# Designing a minibinder against a Cereibacter HIRAN domain

The surface our binder covers is a largely hydrophobic stretch of helix, with neighbouring strands and loops, on a HIRAN domain-containing protein from Cereibacter.

Here is the target sequence: MLDSYIASRDRFDRTALPGADAVLRLRREPERRFDPRSIRVETAAGEPLGYLPGQSTQVLAALMDAGAQAEARVVEGAAVSIYLHLA

And here is our starting minibinder, 65 residues long: LSRYTRRKMREYERVARGGTKRQLMRAAIEKLYLRERNRKAGATRREMRAMMRLGFSLARALEAA

The predicted pose of the binder on its target:
Amino acid sequence: MLDSYIASRDRFDRTALPGADAVLRLRREPERRFDPRSIRVETAAGEPLGYLPGQSTQVLAALMDAGAQAEARVVEGAAVSIYLHLA
Amino acid sequence: LSRYTRRKMREYERVARGGTKRQLMRAAIEKLYLRERNRKAGATRREMRAMMRLGFSLARALEAA
Repeated sequence: MLDSYIASRDRFDRTALPGADAVLRLRREPERRFDPRSIRVETAAGEPLGYLPGQSTQVLAALMDAGAQAEARVVEGAAVSIYLHLA
Repeated sequence: LSRYTRRKMREYERVARGGTKRQLMRAAIEKLYLRERNRKAGATRREMRAMMRLGFSLARALEAA
């Protein structure tokens, strides 16, 4: 389990952060123009919440592209824990 | 850095240079947890940068695999 947080909240502040222990989806967005390692954080229903900070995506993006599965869970506020599994 | 951490970093560096995709994925996952463990244990800025450079090497190798 890896510590991180949801960044870029100012662009997605219409969607309230889920409560503690909520499961969040992590979605690769390699098509983002100036951040090909971008990983979007979404609610379980797919509503965008923000993005992982750059220091959290360096290796994680490559792992997800290689087939690893990742999810996040809310710790509190914007703080999350990331869980990785080999497929 | 501890003796254990330095040994693991050398191991991951070797994998970055010539490992299979499976070896690279395992090393990358282990390196992520090693970095987190050392950050919580108070690793210096220099030490964290060294682990960051290793992460970049592993990520590049995975992208090429």

The binder's second helix runs from the target's Ala66 and Leu86, past Leu63 and Val59, to Met1, Leu2 and Asp3. Its third helix meets the target's Gln58, Ala62 and Arg37.

Every structure and binding outcome here is a computer prediction, not a measurement. All substitutions are in the binder, and each mutant is built on and compared with the best design so far, the incumbent.

## 1. Positions 36, 62 and 63

We change glutamate 36 to valine, leucine 62 to tyrosine and glutamate 63 to glycine, and the mutant comes out far behind in the prediction. With no reliable pose, we can only infer why. Tyrosine may crowd the spot where leucine meets the target's Ala62 and Leu63, while valine and glycine both suit helices poorly.

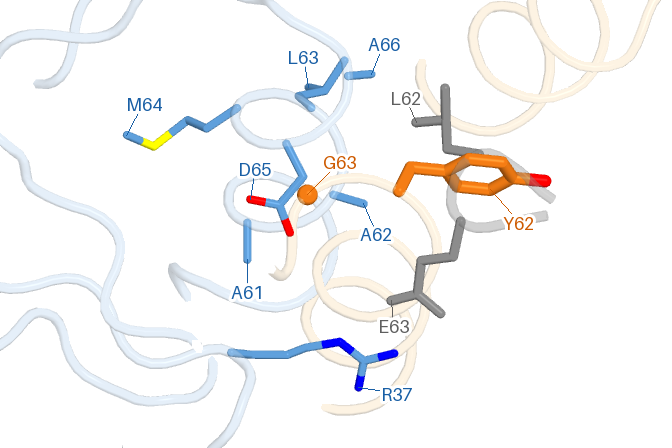
Leucine 62 to tyrosine and glutamate 63 to glycine, overlaid on the earlier pose near target Arg37, Ala62 and Leu63, with old side chains gray, new ones orange and target residues blue. Dashes in these pictures mark polar contacts in a single prediction; the text counts only contacts that most of the models share.

## 2. Positions 28, 36 and 55

Alanine 28 to threonine, glutamate 36 to arginine and glycine 55 to leucine come out ahead in the prediction, giving a new incumbent. Glu36 sat beside the target's Asp3, negative against negative; arginine forms a salt bridge there and rests on Leu2. Leu55 packs against the target's Val59, which glycine only grazed, and Thr28 keeps alanine's contact with target Leu63. Better charge pairing and fuller packing may both help, but we cannot divide the credit.

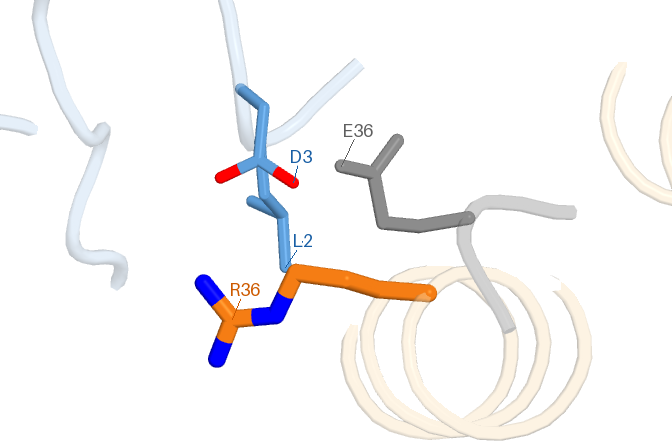
Glutamate 36 to arginine, with target Leu2 and Asp3.

## 3. Positions 55, 59 and 62

Now take leucine 55 to tyrosine, alanine 59 to glutamate and leucine 62 to alanine. The prediction puts this mutant far behind, without a dependable pose. Leu55 and Ala59 both lay against the target's Val59, where a ring or a charge may fit badly, and alanine offers much less hydrophobic surface than Leu62.

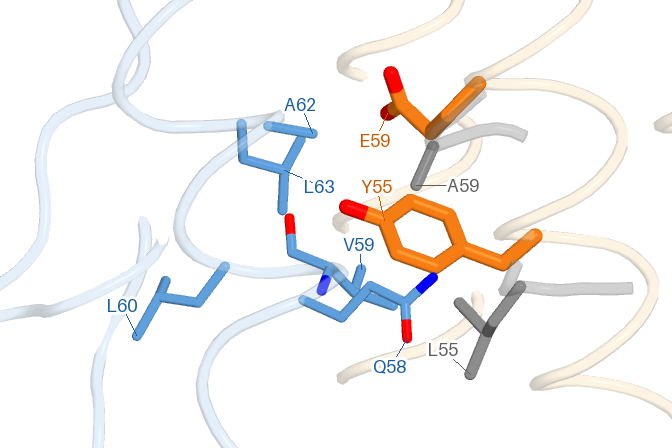
Leucine 55 to tyrosine and alanine 59 to glutamate, overlaid on the earlier pose near target Gln58 and Val59.

## 4. Positions 32, 35 and 63

Leucine 32 to isoleucine, arginine 35 to tyrosine and glutamate 63 to alanine also land far behind in the prediction. The pose is uncertain. Leu32 nestled among the target's Met1, Leu2 and Val59, and isoleucine's earlier branching may not fit. Arg35 only brushed target Met1, while alanine cannot replace Glu63's salt bridge to target Arg37.

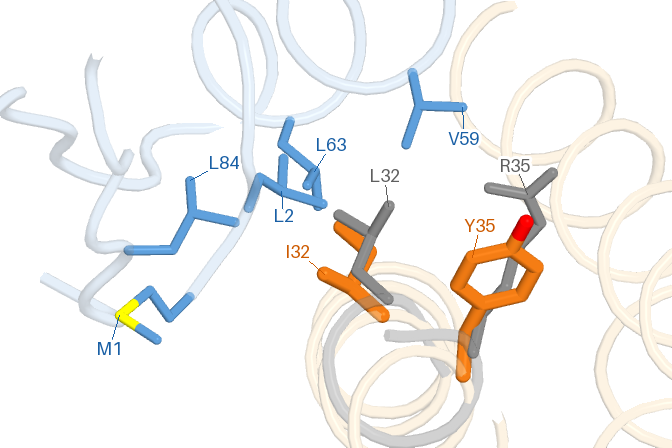
Leucine 32 to isoleucine and arginine 35 to tyrosine, with target Met1, Leu2 and Val59.

## 5. Position 31

A single substitution, lysine 31 to alanine, comes out ahead in the prediction and becomes the incumbent. Neither residue touches the target consistently, and the binder's Arg22 actually loses contact with target Leu86. The contacts don't explain the gain; perhaps alanine steadies the second helix.

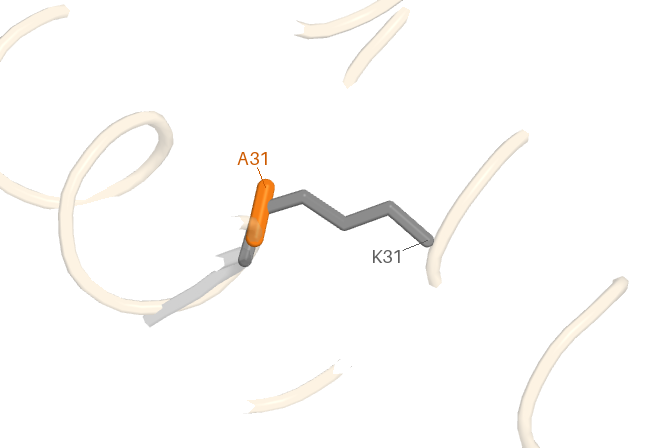
Lysine 31 to alanine, with no target residue near enough to draw.

## 6. Positions 25, 29 and 32

With methionine 25 to leucine, isoleucine 29 to leucine and leucine 32 to phenylalanine, the mutant falls behind in the prediction. Leu25 retains the target's Ala66 and Leu86 but loses Leu63, Gly67 and Ala68. Leu29 also leaves target Leu63, and Phe32 trades the target's Leu2 and Val59 for Ile82 and Leu84. Everything stays hydrophobic, so shape seems to matter.

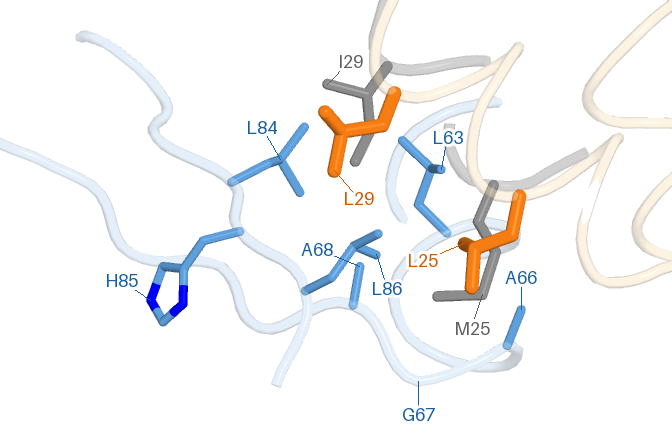
Methionine 25 and isoleucine 29 each to leucine, with target Leu63, Ala66, Leu84 and Leu86.

## 7. Position 62

Leucine 62 to proline, on its own, comes out far behind in the prediction. The packing against the target's Ala62 and Leu63 disappears. Proline also lacks the backbone NH that a helix uses for hydrogen bonding, so it may distort the end of the third helix.

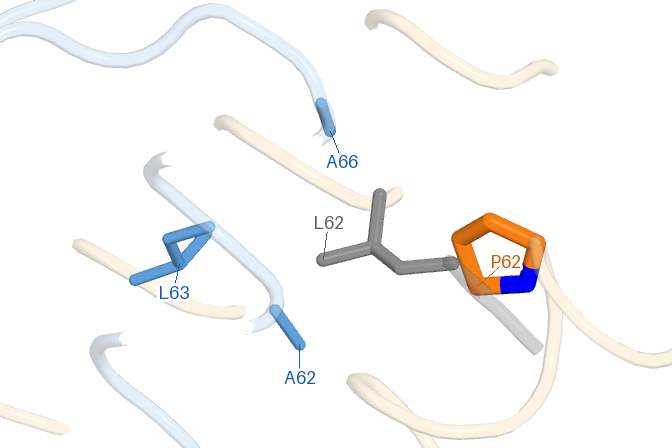
Leucine 62 to proline, with target Ala62, Leu63 and Ala66.

## 8. Positions 1, 51 and 65

Next come leucine 1 to methionine, methionine 51 to alanine and alanine 65 to glutamine. This mutant moves ahead in the prediction, and we carry all three forward. None of these positions holds a lasting target contact before or after, so the interface offers no explanation.

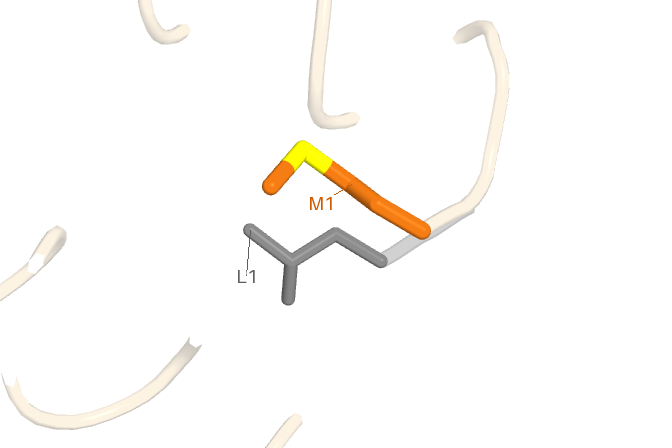
Leucine 1 to methionine, with no target residue within drawing range.

## 9. Position 21

Lysine 21 to arginine comes out about level in the prediction, so the incumbent stays. Both hydrogen-bond to the backbone of the target's Ala66, though only lysine also packs against it. Either long, positive side chain appears to serve.

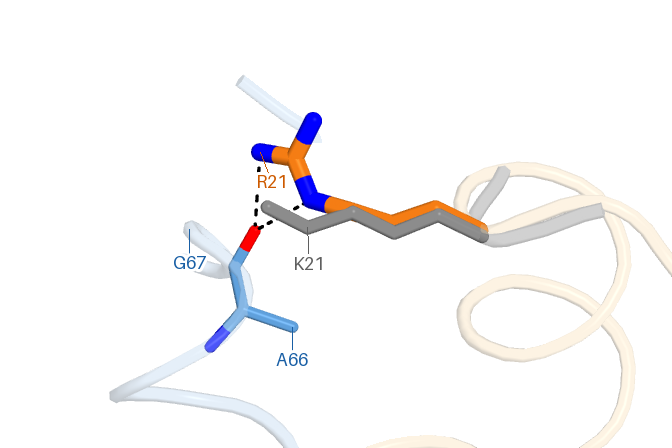
Lysine 21 to arginine, with target Ala66 and Gly67.

## 10. Positions 33, 55 and 62

Changing tyrosine 33 to phenylalanine, leucine 55 to valine and leucine 62 to serine leaves the mutant far behind in the prediction. Lacking the hydroxyl, Phe33 loses the hydrogen bond to the target's Leu84 backbone and packs only against Met1. Val55 still reaches target Val59, but small, polar Ser62 gives up the target's Ala62 and Leu63. Either loss could contribute.

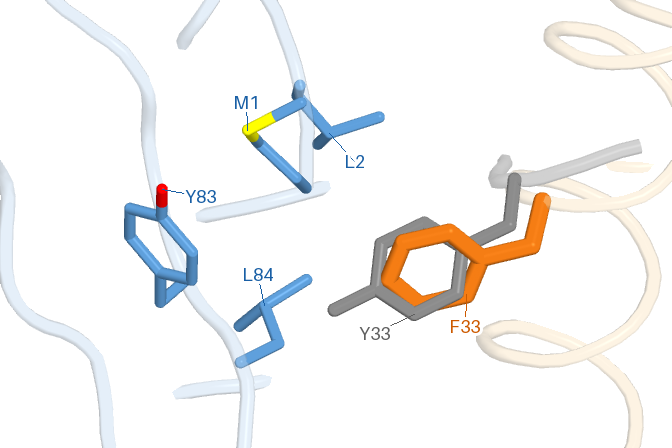
Tyrosine 33 to phenylalanine, with target Met1, Leu2 and Leu84.

## 11. Positions 26, 29 and 36

The prediction places arginine 26 to alanine, isoleucine 29 to threonine and arginine 36 to tyrosine behind the incumbent. Position 26 is marginal either way. Ile29 filled space among the target's Leu63, Leu84 and Leu86, which the smaller, polar threonine hardly reaches. Tyr36 swaps the salt bridge with target Asp3 for a hydrogen bond. Lost packing is a plausible cause.

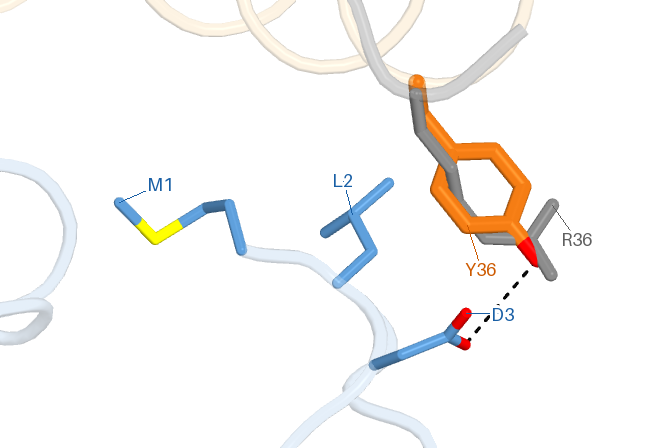
Arginine 36 to tyrosine, with target Met1, Leu2 and Asp3.

## 12. Positions 40, 56 and 63

Lysine 40 to glutamate, phenylalanine 56 to isoleucine and glutamate 63 to aspartate finish roughly even in the prediction and are not kept. The salt bridges to the target's Asp3 and Arg37 give way to like-charge encounters with its Asp3 and Asp65. Ile56 keeps target Gln58 but loses Val59. Those bridges appear dispensable, perhaps because water screens charges at the rim.

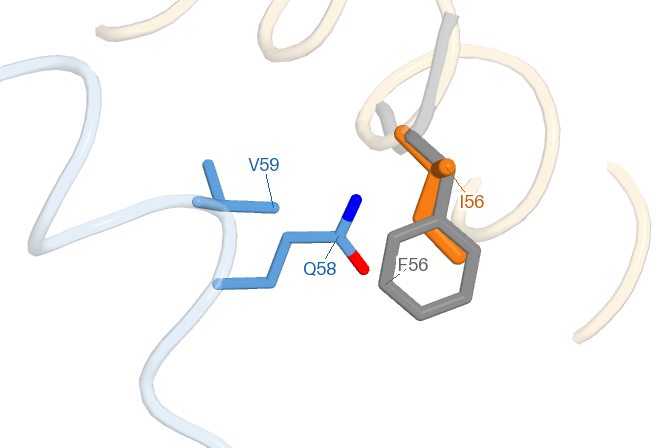
Phenylalanine 56 to isoleucine, with target Gln58 and Val59.

## 13. Position 62

Leucine 62 to isoleucine ties, near enough, in the prediction, and we keep leucine. Isoleucine holds the target's Ala62 while losing Leu63. A hydrophobic side chain of the same size seems sufficient here.

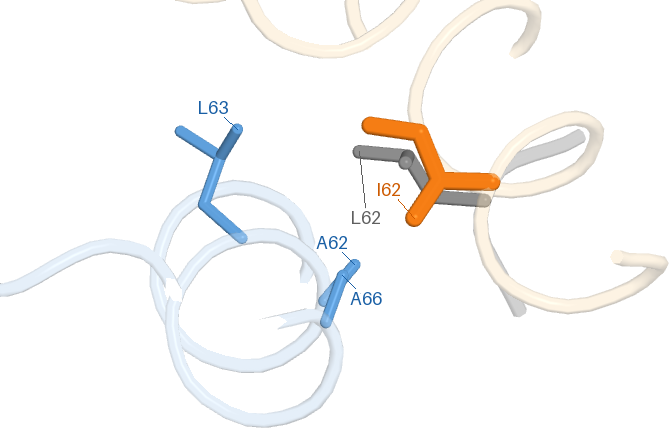
Leucine 62 to isoleucine, with target Ala62, Leu63 and Ala66.

## 14. Positions 25, 26 and 55

Methionine 25 to glutamate, arginine 26 to alanine and leucine 55 to tyrosine trail far behind in the prediction. No trustworthy pose emerges. Met25 lay among the target's Leu63, Ala66, Ala68 and Leu86, where burying a charge should be costly. Tyrosine beside target Val59 is again a suspect.

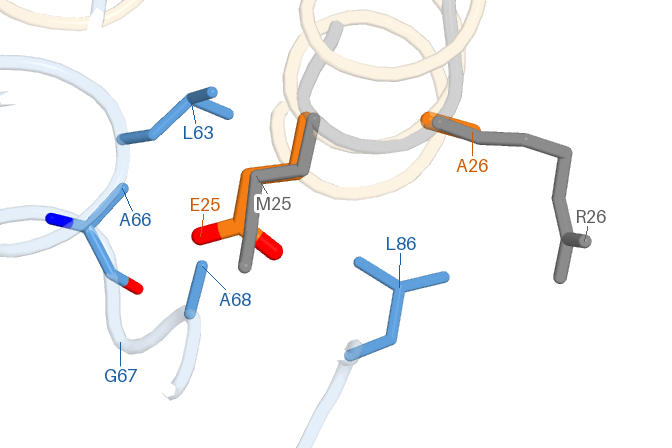
Methionine 25 to glutamate and arginine 26 to alanine, overlaid on the earlier pose near target Leu63, Ala66 and Leu86.

## 15. Positions 33, 39 and 55

For tyrosine 33 to lysine, arginine 39 to serine and leucine 55 to phenylalanine, the prediction is far behind, and the pose unresolved. Lysine would bring charge to the target's Met1, Leu2 and Leu84, and serine cannot salt-bridge to its Asp3. Every mutant with a ring at position 55 has fared badly, though always alongside other substitutions.

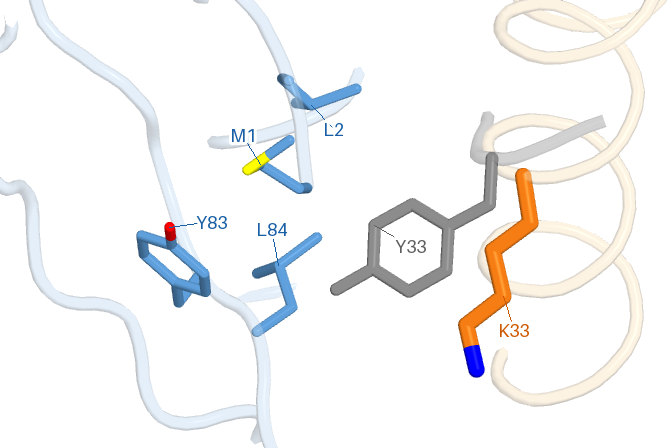
Tyrosine 33 to lysine, with target Met1, Leu2 and Leu84.

## 16. Positions 36, 59 and 63

Arginine 36 to glutamine, alanine 59 to glutamine and glutamate 63 to leucine draw about level in the prediction; the incumbent stands. Gln36 hydrogen-bonds to the backbone of the target's Met1 and Asp3, and Gln59 to that of its Gln58. These bonds may offset the salt bridges lost at binder positions 36, 39 and 63.

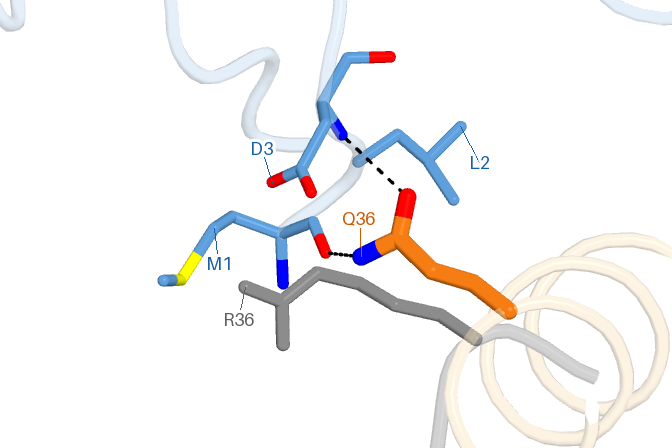
Arginine 36 to glutamine, with target Met1, Leu2 and Asp3.

## 17. Positions 33, 39 and 60

We see little change in the prediction with tyrosine 33 to asparagine, arginine 39 to glutamate and arginine 60 to methionine, and keep none. Asn33 gives up the ring's packing but hydrogen-bonds to the target's Met1 backbone, so a backbone bond may matter more than a ring. Glu39 is tolerated near target Asp3, and Arg60 had only grazed target Gln58.

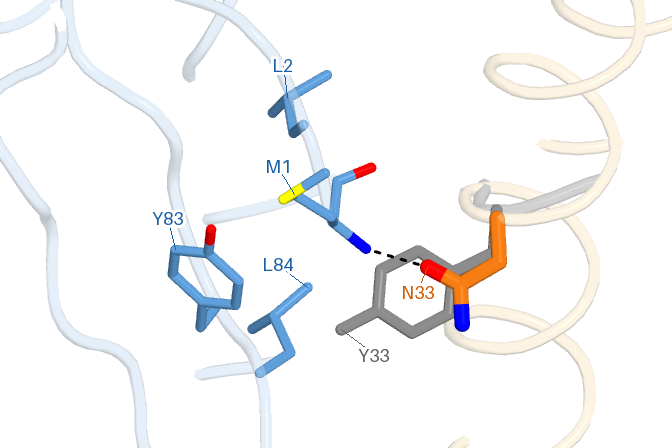
Tyrosine 33 to asparagine, with target Met1, Leu2 and Leu84.

## 18. Positions 21, 25 and 26

Lysine 21 to leucine, methionine 25 to valine and arginine 26 to phenylalanine drop far behind in the prediction. We have no credible pose to inspect. Leucine's side chain cannot hydrogen-bond to target Ala66, and valine is probably too short to span methionine's patch from target Leu63 to Leu86.

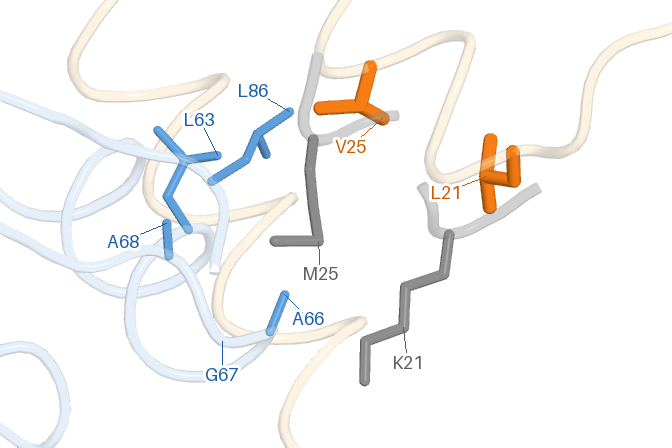
Methionine 25 to valine and lysine 21 to leucine, overlaid on the earlier pose near target Leu63, Ala66 and Leu86.

## 19. Positions 22, 33 and 63

Arginine 22 to histidine, tyrosine 33 to phenylalanine and glutamate 63 to alanine come out far behind in the prediction. His22 scarcely reaches the target's Leu86, Phe33 again lacks the bond to its Leu84, and Ala63 loses its Arg37. The binder's Met25 and Ile29 also shed contacts. Since the Arg37 bridge was dispensable elsewhere, the loosened second helix seems the likelier cause.

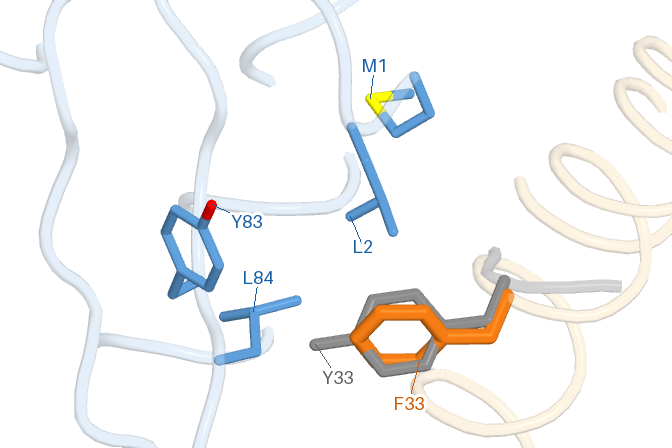
Tyrosine 33 to phenylalanine, with target Met1, Leu2 and Leu84.

## What this target wants

The best design is mutant 8, which also carries the substitutions of mutants 2 and 5. It comes out far ahead of the start in the prediction, with a confidently modelled interface.

Its sequence is: MSRYTRRKMREYERVARGGTKRQLMRATIEALYLRRRNRKAGATRREMRAAMRLLFSLARALEAQ

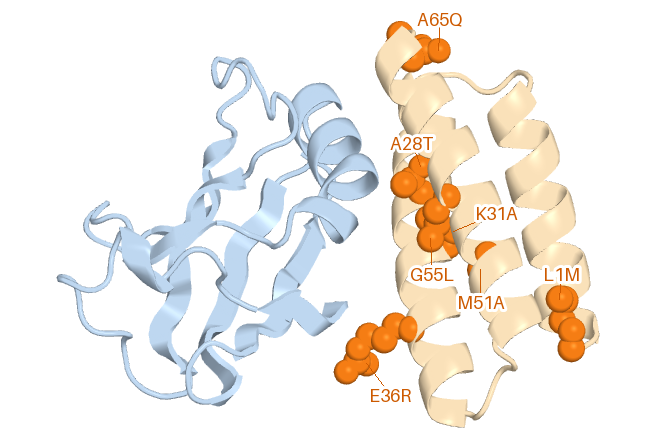
The final complex, with the target pale blue, the binder pale orange and side chains that differ from the start as orange spheres.

The predictions favor closely fitted hydrophobic side chains over the target's Leu2, Val59, Ala62, Leu63 and Leu86: binder Met25, Ile29, Leu32 and Leu55, with leucine or isoleucine at 62. Only position 62 among these was tested alone, so the others are inferences from combined substitutions.

Around that core, they favor hydrogen bonds to the target's backbone, from lysine or arginine at 21 and tyrosine or asparagine at 33. Facing target Asp3, arginine suits position 36, and glutamine appears acceptable. The salt bridges from binder positions 39, 40 and 63 look negotiable.

The predictions argue against proline at 62 and, less directly, against small or aromatic residues there, rings at 55, phenylalanine at 33, and charged or shortened side chains in the hydrophobic core.